The target is a thioesterase domain-containing protein from Pseudomonadota.

Target sequence: MPETPEGFAPLNRTSPYLALVGPLFQKARPGRTLQVGMRIEARHANHAGAAHIGILCLLADIAMGYATALSTEPPTPVGTVNLSLDFVSTAKVGDWIESEVEVVRVGRRLAFASCYLLVEGRRVARASTALNVVAQT

Starting nanobody, numbered sequentially along the chain: EVQLVESGGGLVQPGRSLTLSCAASGFTIDFIYMGWYRQAPGKQRELVAAIYGGRTNYADSVKGRFTISRDNAKNSIYLQMNSLRPEDTALYYCAAIQAFHWDRTEYWGQGTQVTVSS

Modelled complex:
């Protein structure tokens, strides 16, 4: 199996936290949206060898934030106000987790999105977010 | 250092064609929203065409006449402008835009002038 699934390239944007927990990857999707994904490694695991739910929170936040920012013309920054997840099955070391995002609505000041996190089509989490739409300066 | 360098502008007669090029350096364009914008004297800058992934978007005034394209190997985007009209006269800018949490990065070229004189 290739280490990174076809069509994914490294996430171009970094931060100290993303450098610590990454690498993360991105794949452009039709309709001005994208997937964000990562390979679960031993350093992401909890005591039982499953992906720590914290890394799932990070992945969902990044995926929904990027997709929402891209849904505007031109792309407009967003800031997370609320992030909610339900963890419905586990991911293990070695799994590739990727997102499927739906941008539910982008208003003038607030935006809303949801996503599923998936391992080979199996849903491991569902998430929703409310975001500030950041005014351009 | 990130740079966008436009080329291909000039003076043309109405009905003729031009191709604008924008070469990017300092980043790869594969996953960046890229666009052509134009600004005529006394007017606000407006979107002409944009591309991200496999999706394109065009201003109504240029649909059917202009085509944006991307060549990832040359790290460049292009604007094919057919059936040019005097109303298309403007300074044309290439832009790259990425937006993220609380942050937006915009890169703009210096612009290339297109003049369509009747």
């Amino acid at each position: 199996m290739p280490e990174t699934p076809e069509g994914f390239a490294p996430l171009n944007r970094t931060s100290p936290y993303l450098a610590l927990v990454g690498p993360l990857f991105q794949k452009a999707r039709p309709g001005r949206t994208l997937q964000v994904g990562m390979r679960i490694e031993a350093r992401h695991a909890n005591h039982a060898g499953a992906a720590h739910i914290g890394i799932l929170c990070l992945l969902a936040d990044i995926a929904m934030g990027y997709a929402t920012a891209l849904s505007t013309e031109p792309p407009t920054p967003v800031g997370t106000v609320n992030l909610s997840l339900d963890f419905v099955s586990t991911a293990k070391v070695g799994d590739w987790i990727e997102s499927e995002v739906e941008v539910v609505r982008v208003g003038r000041r607030l935006a809303f999105a949801s996503c599923y996190l998936l391992v080979e089509g199996r849903r491991v989490a569902r998430a929703s977010t409310a975001l500030n739409v950041v005014a351009q300066t | 250092e990130v740079q966008l360098v436009e080329s291909g502008g000039g003076l043309v007669q109405p009905g003729r064609s031009l191709t604008l090029s924008c070469a990017a350096s300092g980043f790869t364009i594969d996953f960046i929203y890229m666009g052509w914008y134009r600004q005529a004297p006394g007017k606000q800058r407006e979107l002409v065409a944009a591309i991200y992934g496999g999706r394109t978007n065009y201003a109504d005034s240029v649909k059917g006449r202009f085509t944006i394209s991307r060549d990832n190997a040359k790290n460049s985007i292009y604007l094919q402008m057919n059936s040019l009209r005097p109303e298309d006269t403007a300074l044309y800018y290439c832009a790259a835009i990425q937006a993220f949490h609380w942050d937006r990065t915009e890169y703009w070229g210096q612009g290339t002038q297109v003049t369509v004189s009747s």

All structures and binding outcomes here are computed predictions, not measurements.

If the binder carried F31S+Y33K+W102E, would its predicted binding get stronger? These edits replace aromatics in CDR1 and CDR3 whose contacts are unknown, since the starting design cannot be placed reliably on the target. No, it is predicted to weaken instead. The variant's placement is also uncertain, and the starting design remains the baseline.

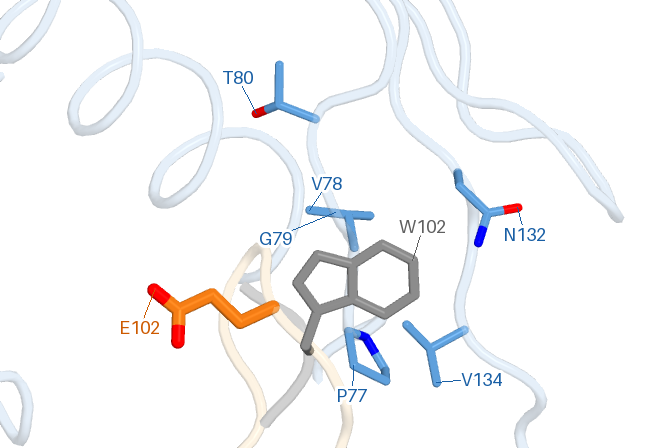
W102E near target V78, G79 and V134, with the old side chain gray, the new one orange and target residues blue. Each close-up shows one of several predicted models, with close polar atoms joined by dashes; only those that persist from model to model count as bonds in the text.

Does the variant with only W102Q lose affinity? Yes, predicted affinity is lost. No dependable contacts explain this, though it suggests that the tryptophan offers something glutamine cannot.

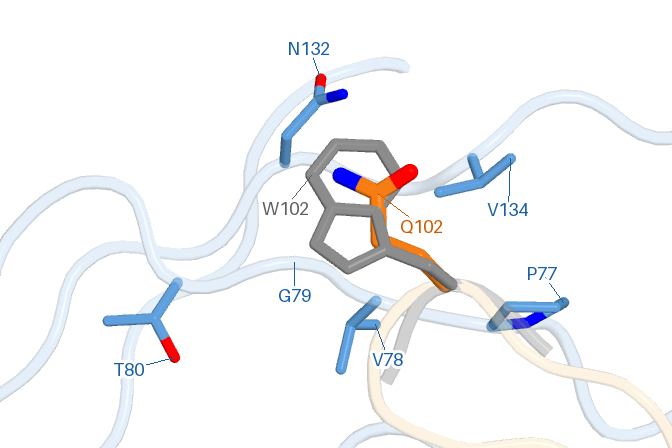
W102Q near target V78, G79 and V134.

True or false: F31G+F100W+W102Q, which also strips a CDR1 ring and enlarges one in CDR3, would cost some binding. True, modelled binding is lost. Placement is still unresolved, and these edits are dropped too.

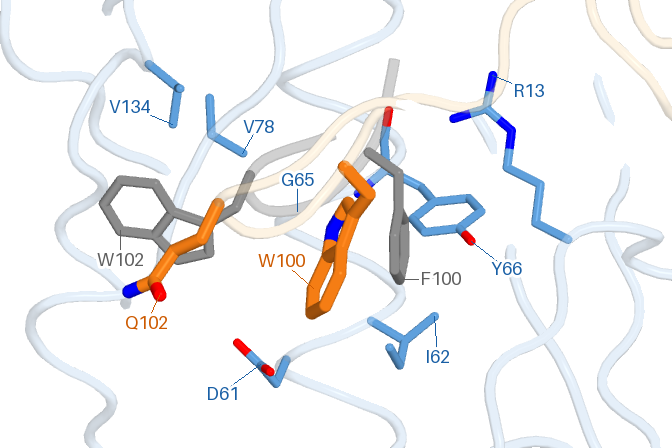
F100W and W102Q with target R13, I62, Y66, V78 and V134.

Is binding diminished in the F100G variant, which removes that CDR3 side chain altogether? No; it is predicted to be greatly enhanced. The binder now docks in a well-defined way, with a backbone-to-backbone hydrogen bond from G100 to V78 in a target strand. Glycine's small size and flexibility probably let the loop approach that strand. F100G enters the baseline.

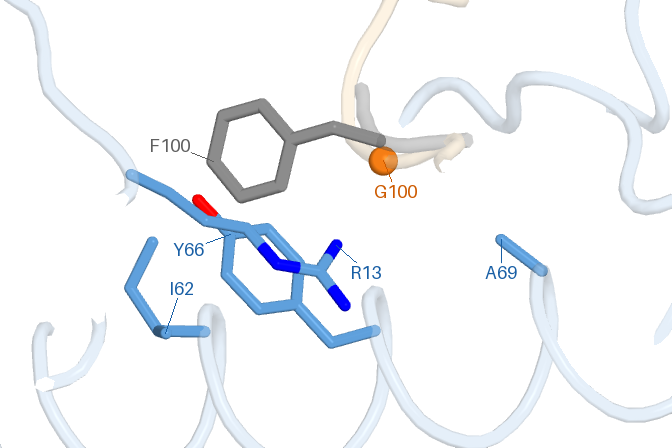
F100G with target R13, I62, Y66 and A69.

If the binder carried D30M, at a CDR1 position with no consistent target contact, would binding get stronger? No, it is expected to stay about the same. Methionine finds no lasting partner either, which likely explains the indifference. D30 stays.

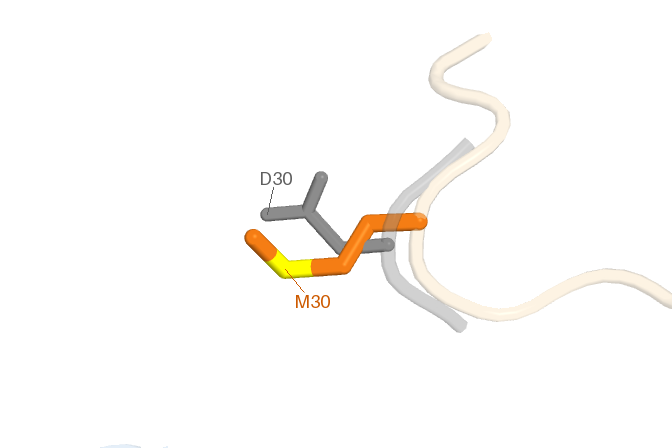
D30M, with no target residue close enough to draw.

In CDR3, Q98 only grazes target R13. Does the Q98D variant lose affinity? No, computed affinity is preserved. D98 packs against R13 and forms a salt bridge with it. Binder D103 also pairs with R13, and binder N57 hydrogen-bonds to target E73. However, binder Y33 and Y52 leave target R32, and binder A99 loses its backbone bond to R13. Gains and losses may cancel, and the baseline is unchanged.

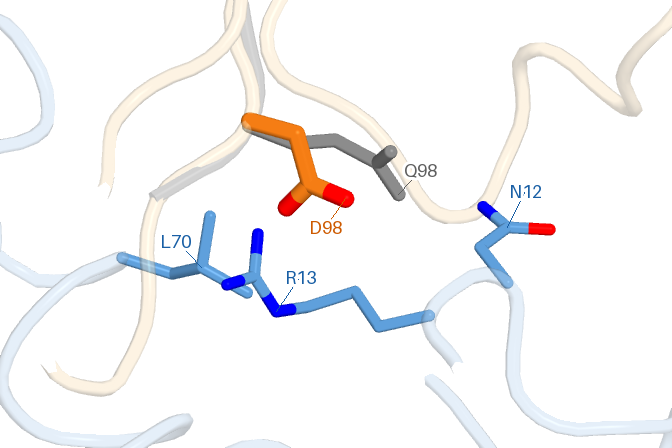
Q98D with target N12, R13 and L70.

Binder Y33 lies against target R32, E73 and P75 and hydrogen-bonds to E73. In CDR3, I97 touches target P75, while R104 meets target P74 and P77. True or false: Y33D+I97W+R104N would cost some binding. True, predicted binding falls sharply, and the binder no longer has a clear placement. Aspartate might repel E73, tryptophan might crowd P75, or asparagine might fall short of the prolines. The effects cannot be separated, and none of the edits is kept.

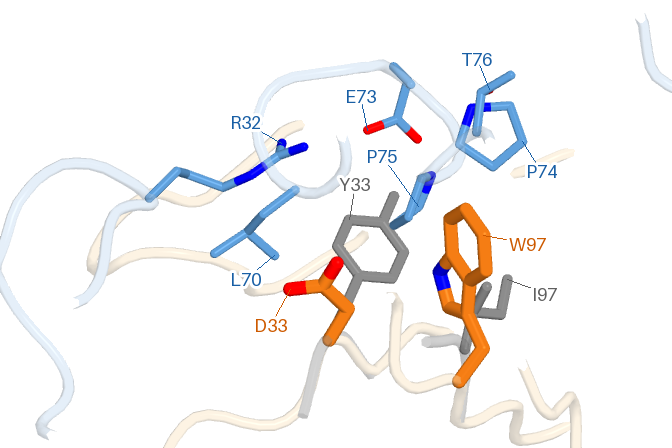
Y33D and I97W laid onto the earlier pose, with target R32, E73, P74 and P75.

In CDR1, F31 rests on target A9, Q26, K27 and A28. Is binding diminished in the F31L variant? No, modelled binding is undiminished. Leucine reaches the same residues, suggesting that this patch accepts hydrophobic bulk without a ring. The baseline keeps F31.

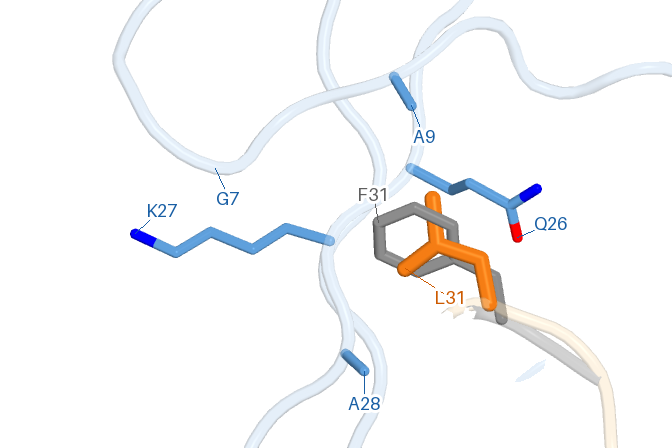
F31L with target A9, Q26, K27 and A28.

If the binder carried Y33F, removing the hydroxyl from the tyrosine that bonds to target E73, would binding get stronger? No, it is predicted to weaken. The ring still meets target R32, E73 and P75, but the hydrogen bond is gone, which points to the value of a donor beside that carboxylate. Y33F is set aside.

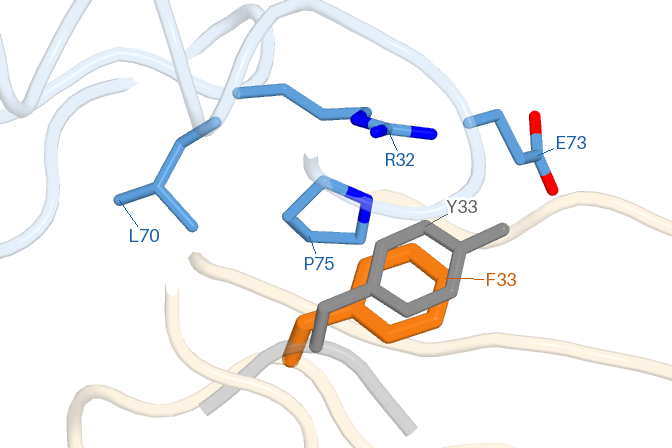
Y33F with target R32, L70, E73 and P75.

In CDR3, A99 nestles against target P75, T76 and P77, and its backbone bonds to target R13. Does the A99I variant lose affinity? Yes, much of the predicted affinity is lost. Isoleucine keeps the bond and the prolines but trades target T76 for A69. Elsewhere, binder I32 and Y52 gain contacts, while F31 slips off target K27 and A28, and Y33 off target R32. The branched side chain probably shifts the binder out of a close fit. A99 stays.

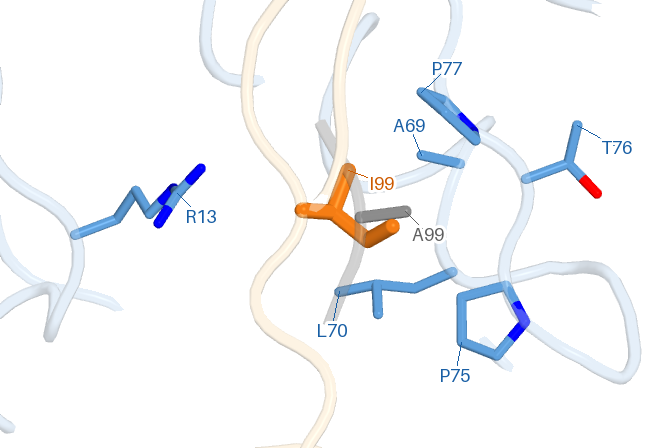
A99I with target R13, A69, P75, T76 and P77.

Binder Y33 bonds to target E73, N57 in CDR2 only brushes that glutamate, and Q98 hardly reaches target R13. True or false: Y33W+N57Y+Q98D would cost some binding. False; it gains predicted binding and becomes the baseline. W33 keeps the E73 hydrogen bond and lies on target P74 and P75, Y57 presses against E73, and D98 forms its salt bridge with R13. Binder R55 also pairs with E73, touches target S71 and bonds to the backbone of target L70, although binder Y52 and H101 lose target R32 and Y66, respectively. Since Q98D alone changes little, the new aromatics probably matter, but neither is tested separately.

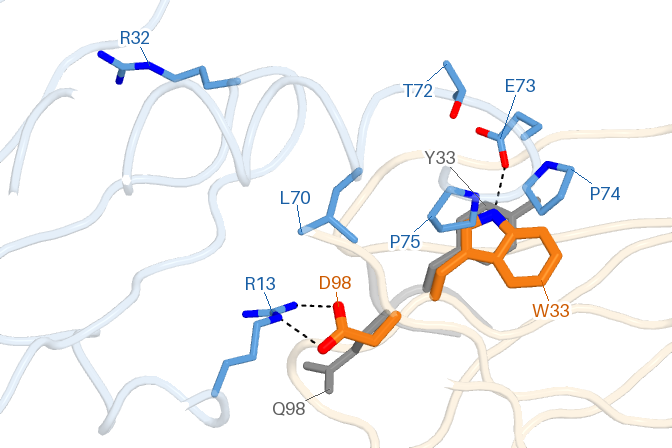
Y33W and Q98D with target R13, E73, P74 and P75.

In CDR2, A50 skims target E73. In CDR3, A99 sits on target P75 to P77, while H101 contacts target D61, I62 and G65 and hydrogen-bonds to T80 and the D61 backbone. Is binding diminished in the A50N+A99V+H101L variant? Yes, the prediction is severely diminished binding, so the baseline holds. N50 bonds to E73, V99 exchanges target T76 for A69 and L70 and adds a backbone bond to R13, and L101 touches target G65 and Y66 without histidine's hydrogen bonds. Binder F31 again leaves target K27 and A28. Crowding at 99 and lost polar contacts at 101 are both plausible causes.

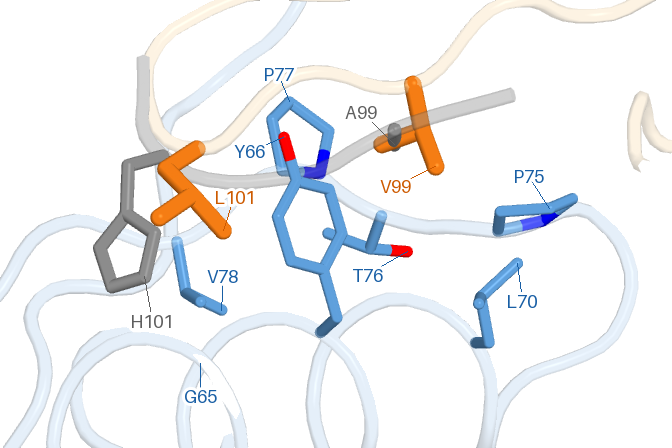
A99V and H101L with target G65, Y66, L70, P75 and P77.

If the binder carried G100N, replacing the glycine whose backbone pairs with target V78, would binding get stronger? No, it is expected to weaken greatly. The binder docks differently, and N100 has no persistent contact. Together with the result for phenylalanine, this suggests that the loop needs glycine's compactness or backbone freedom. G100 stays.

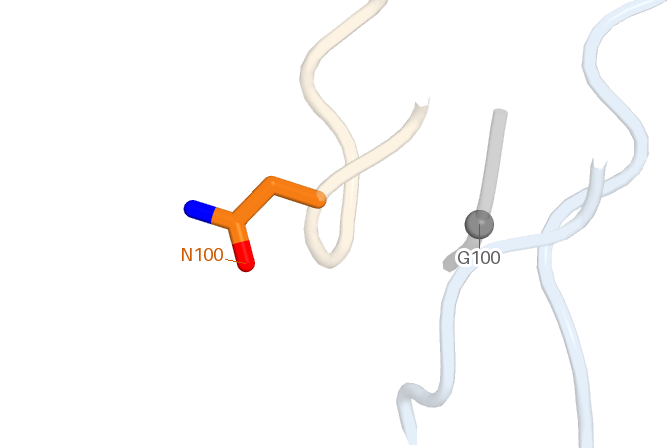
G100N, with the old binder laid onto the new pose and no target residue close enough to draw.

Binder W102 also pairs backbones with target V78, and it covers target G79 and V134. Does the W102D variant lose affinity? Yes, computed affinity is lost. The backbone bond survives and binder H101 gains a bond to target D61, but the G79 and V134 contacts vanish. A broad nonpolar surface seems useful here, consistent with W102Q. Tryptophan is retained.

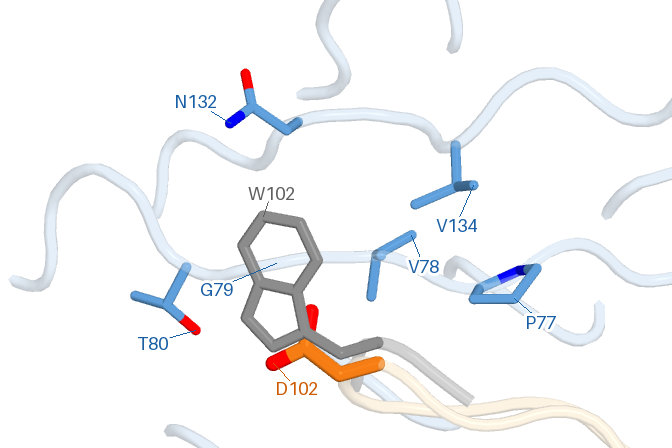
W102D with target V78, G79 and V134.

True or false: A50R, putting a positive charge where alanine just reaches target E73, would cost some binding. True, modelled binding is lost. R50 does form a salt bridge with E73, but binder L47 loses that glutamate, and binder R55 loses target S71 and its bond to the L70 backbone. Arginine probably disturbs an already well-occupied site, and A50 stays.

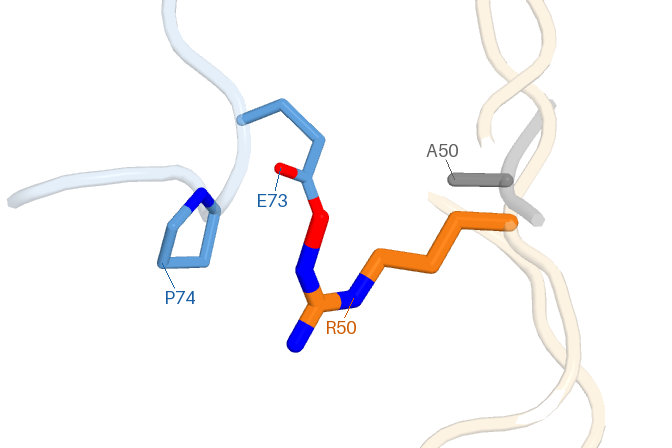
A50R with target E73 and P74.

In CDR3, D103 makes only glancing contact with target P77. Is binding diminished in the D103Y variant? No; predicted binding is enhanced. Y103 packs against Y66 on a target helix and hydrogen-bonds to it, while binder F31 gains a backbone bond to target R13. These gains apparently outweigh binder H101 losing target I62 and its bond to the D61 backbone. D103Y is kept.

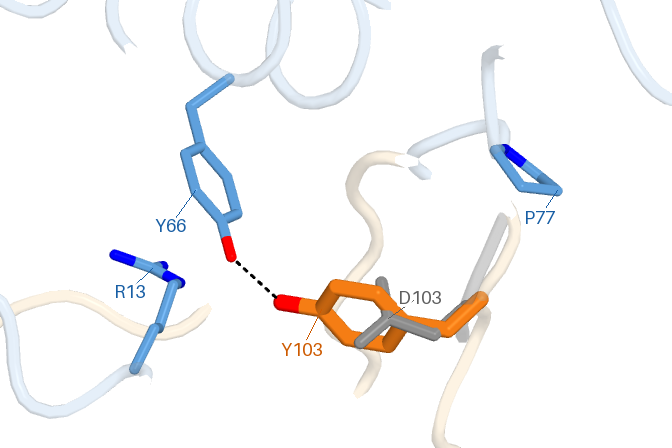
D103Y with target R13, Y66 and P77.

The best design carries Y33W+N57Y+Q98D+F100G+D103Y and is predicted to bind far better than the start, with a confidently modelled interface.

Final sequence: EVQLVESGGGLVQPGRSLTLSCAASGFTIDFIWMGWYRQAPGKQRELVAAIYGGRTYYADSVKGRFTISRDNAKNSIYLQMNSLRPEDTALYYCAAIDAGHWYRTEYWGQGTQVTVSS

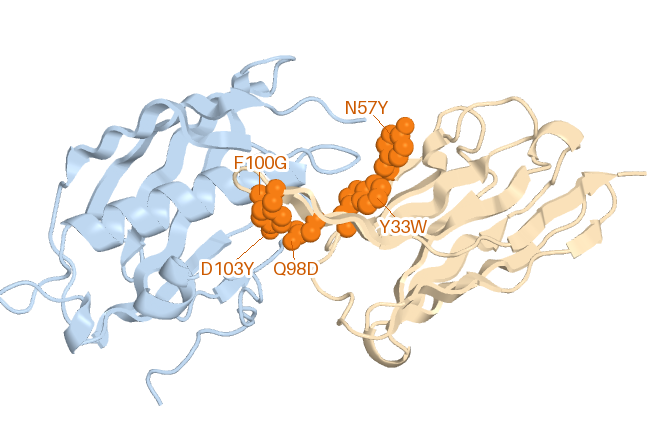
The final complex, with the target pale blue, the binder pale orange and side chains that differ from the start as orange spheres.

The predictions favor a binder whose CDR3 lies close enough to pair backbones with target V78. That means glycine at 100, a small alanine at 99 against the target's prolines, and tryptophan at 102 over target G79 and V134. Around this core, tyrosine at 103 engages target Y66, histidine at 101 bonds to target T80, and aspartate at 98 pairs with target R13, though it brings no clear gain alone.

Outside CDR3, they favor an aromatic hydrogen-bond donor at 33 facing target E73, accompanied by binder R55 and Y57, and a hydrophobic residue such as phenylalanine or leucine at 31. They disfavor added bulk at 99 or 100, smaller polar residues at 102, loss of the donor at 33, and arginine at 50, where a new salt bridge comes at the expense of neighboring contacts.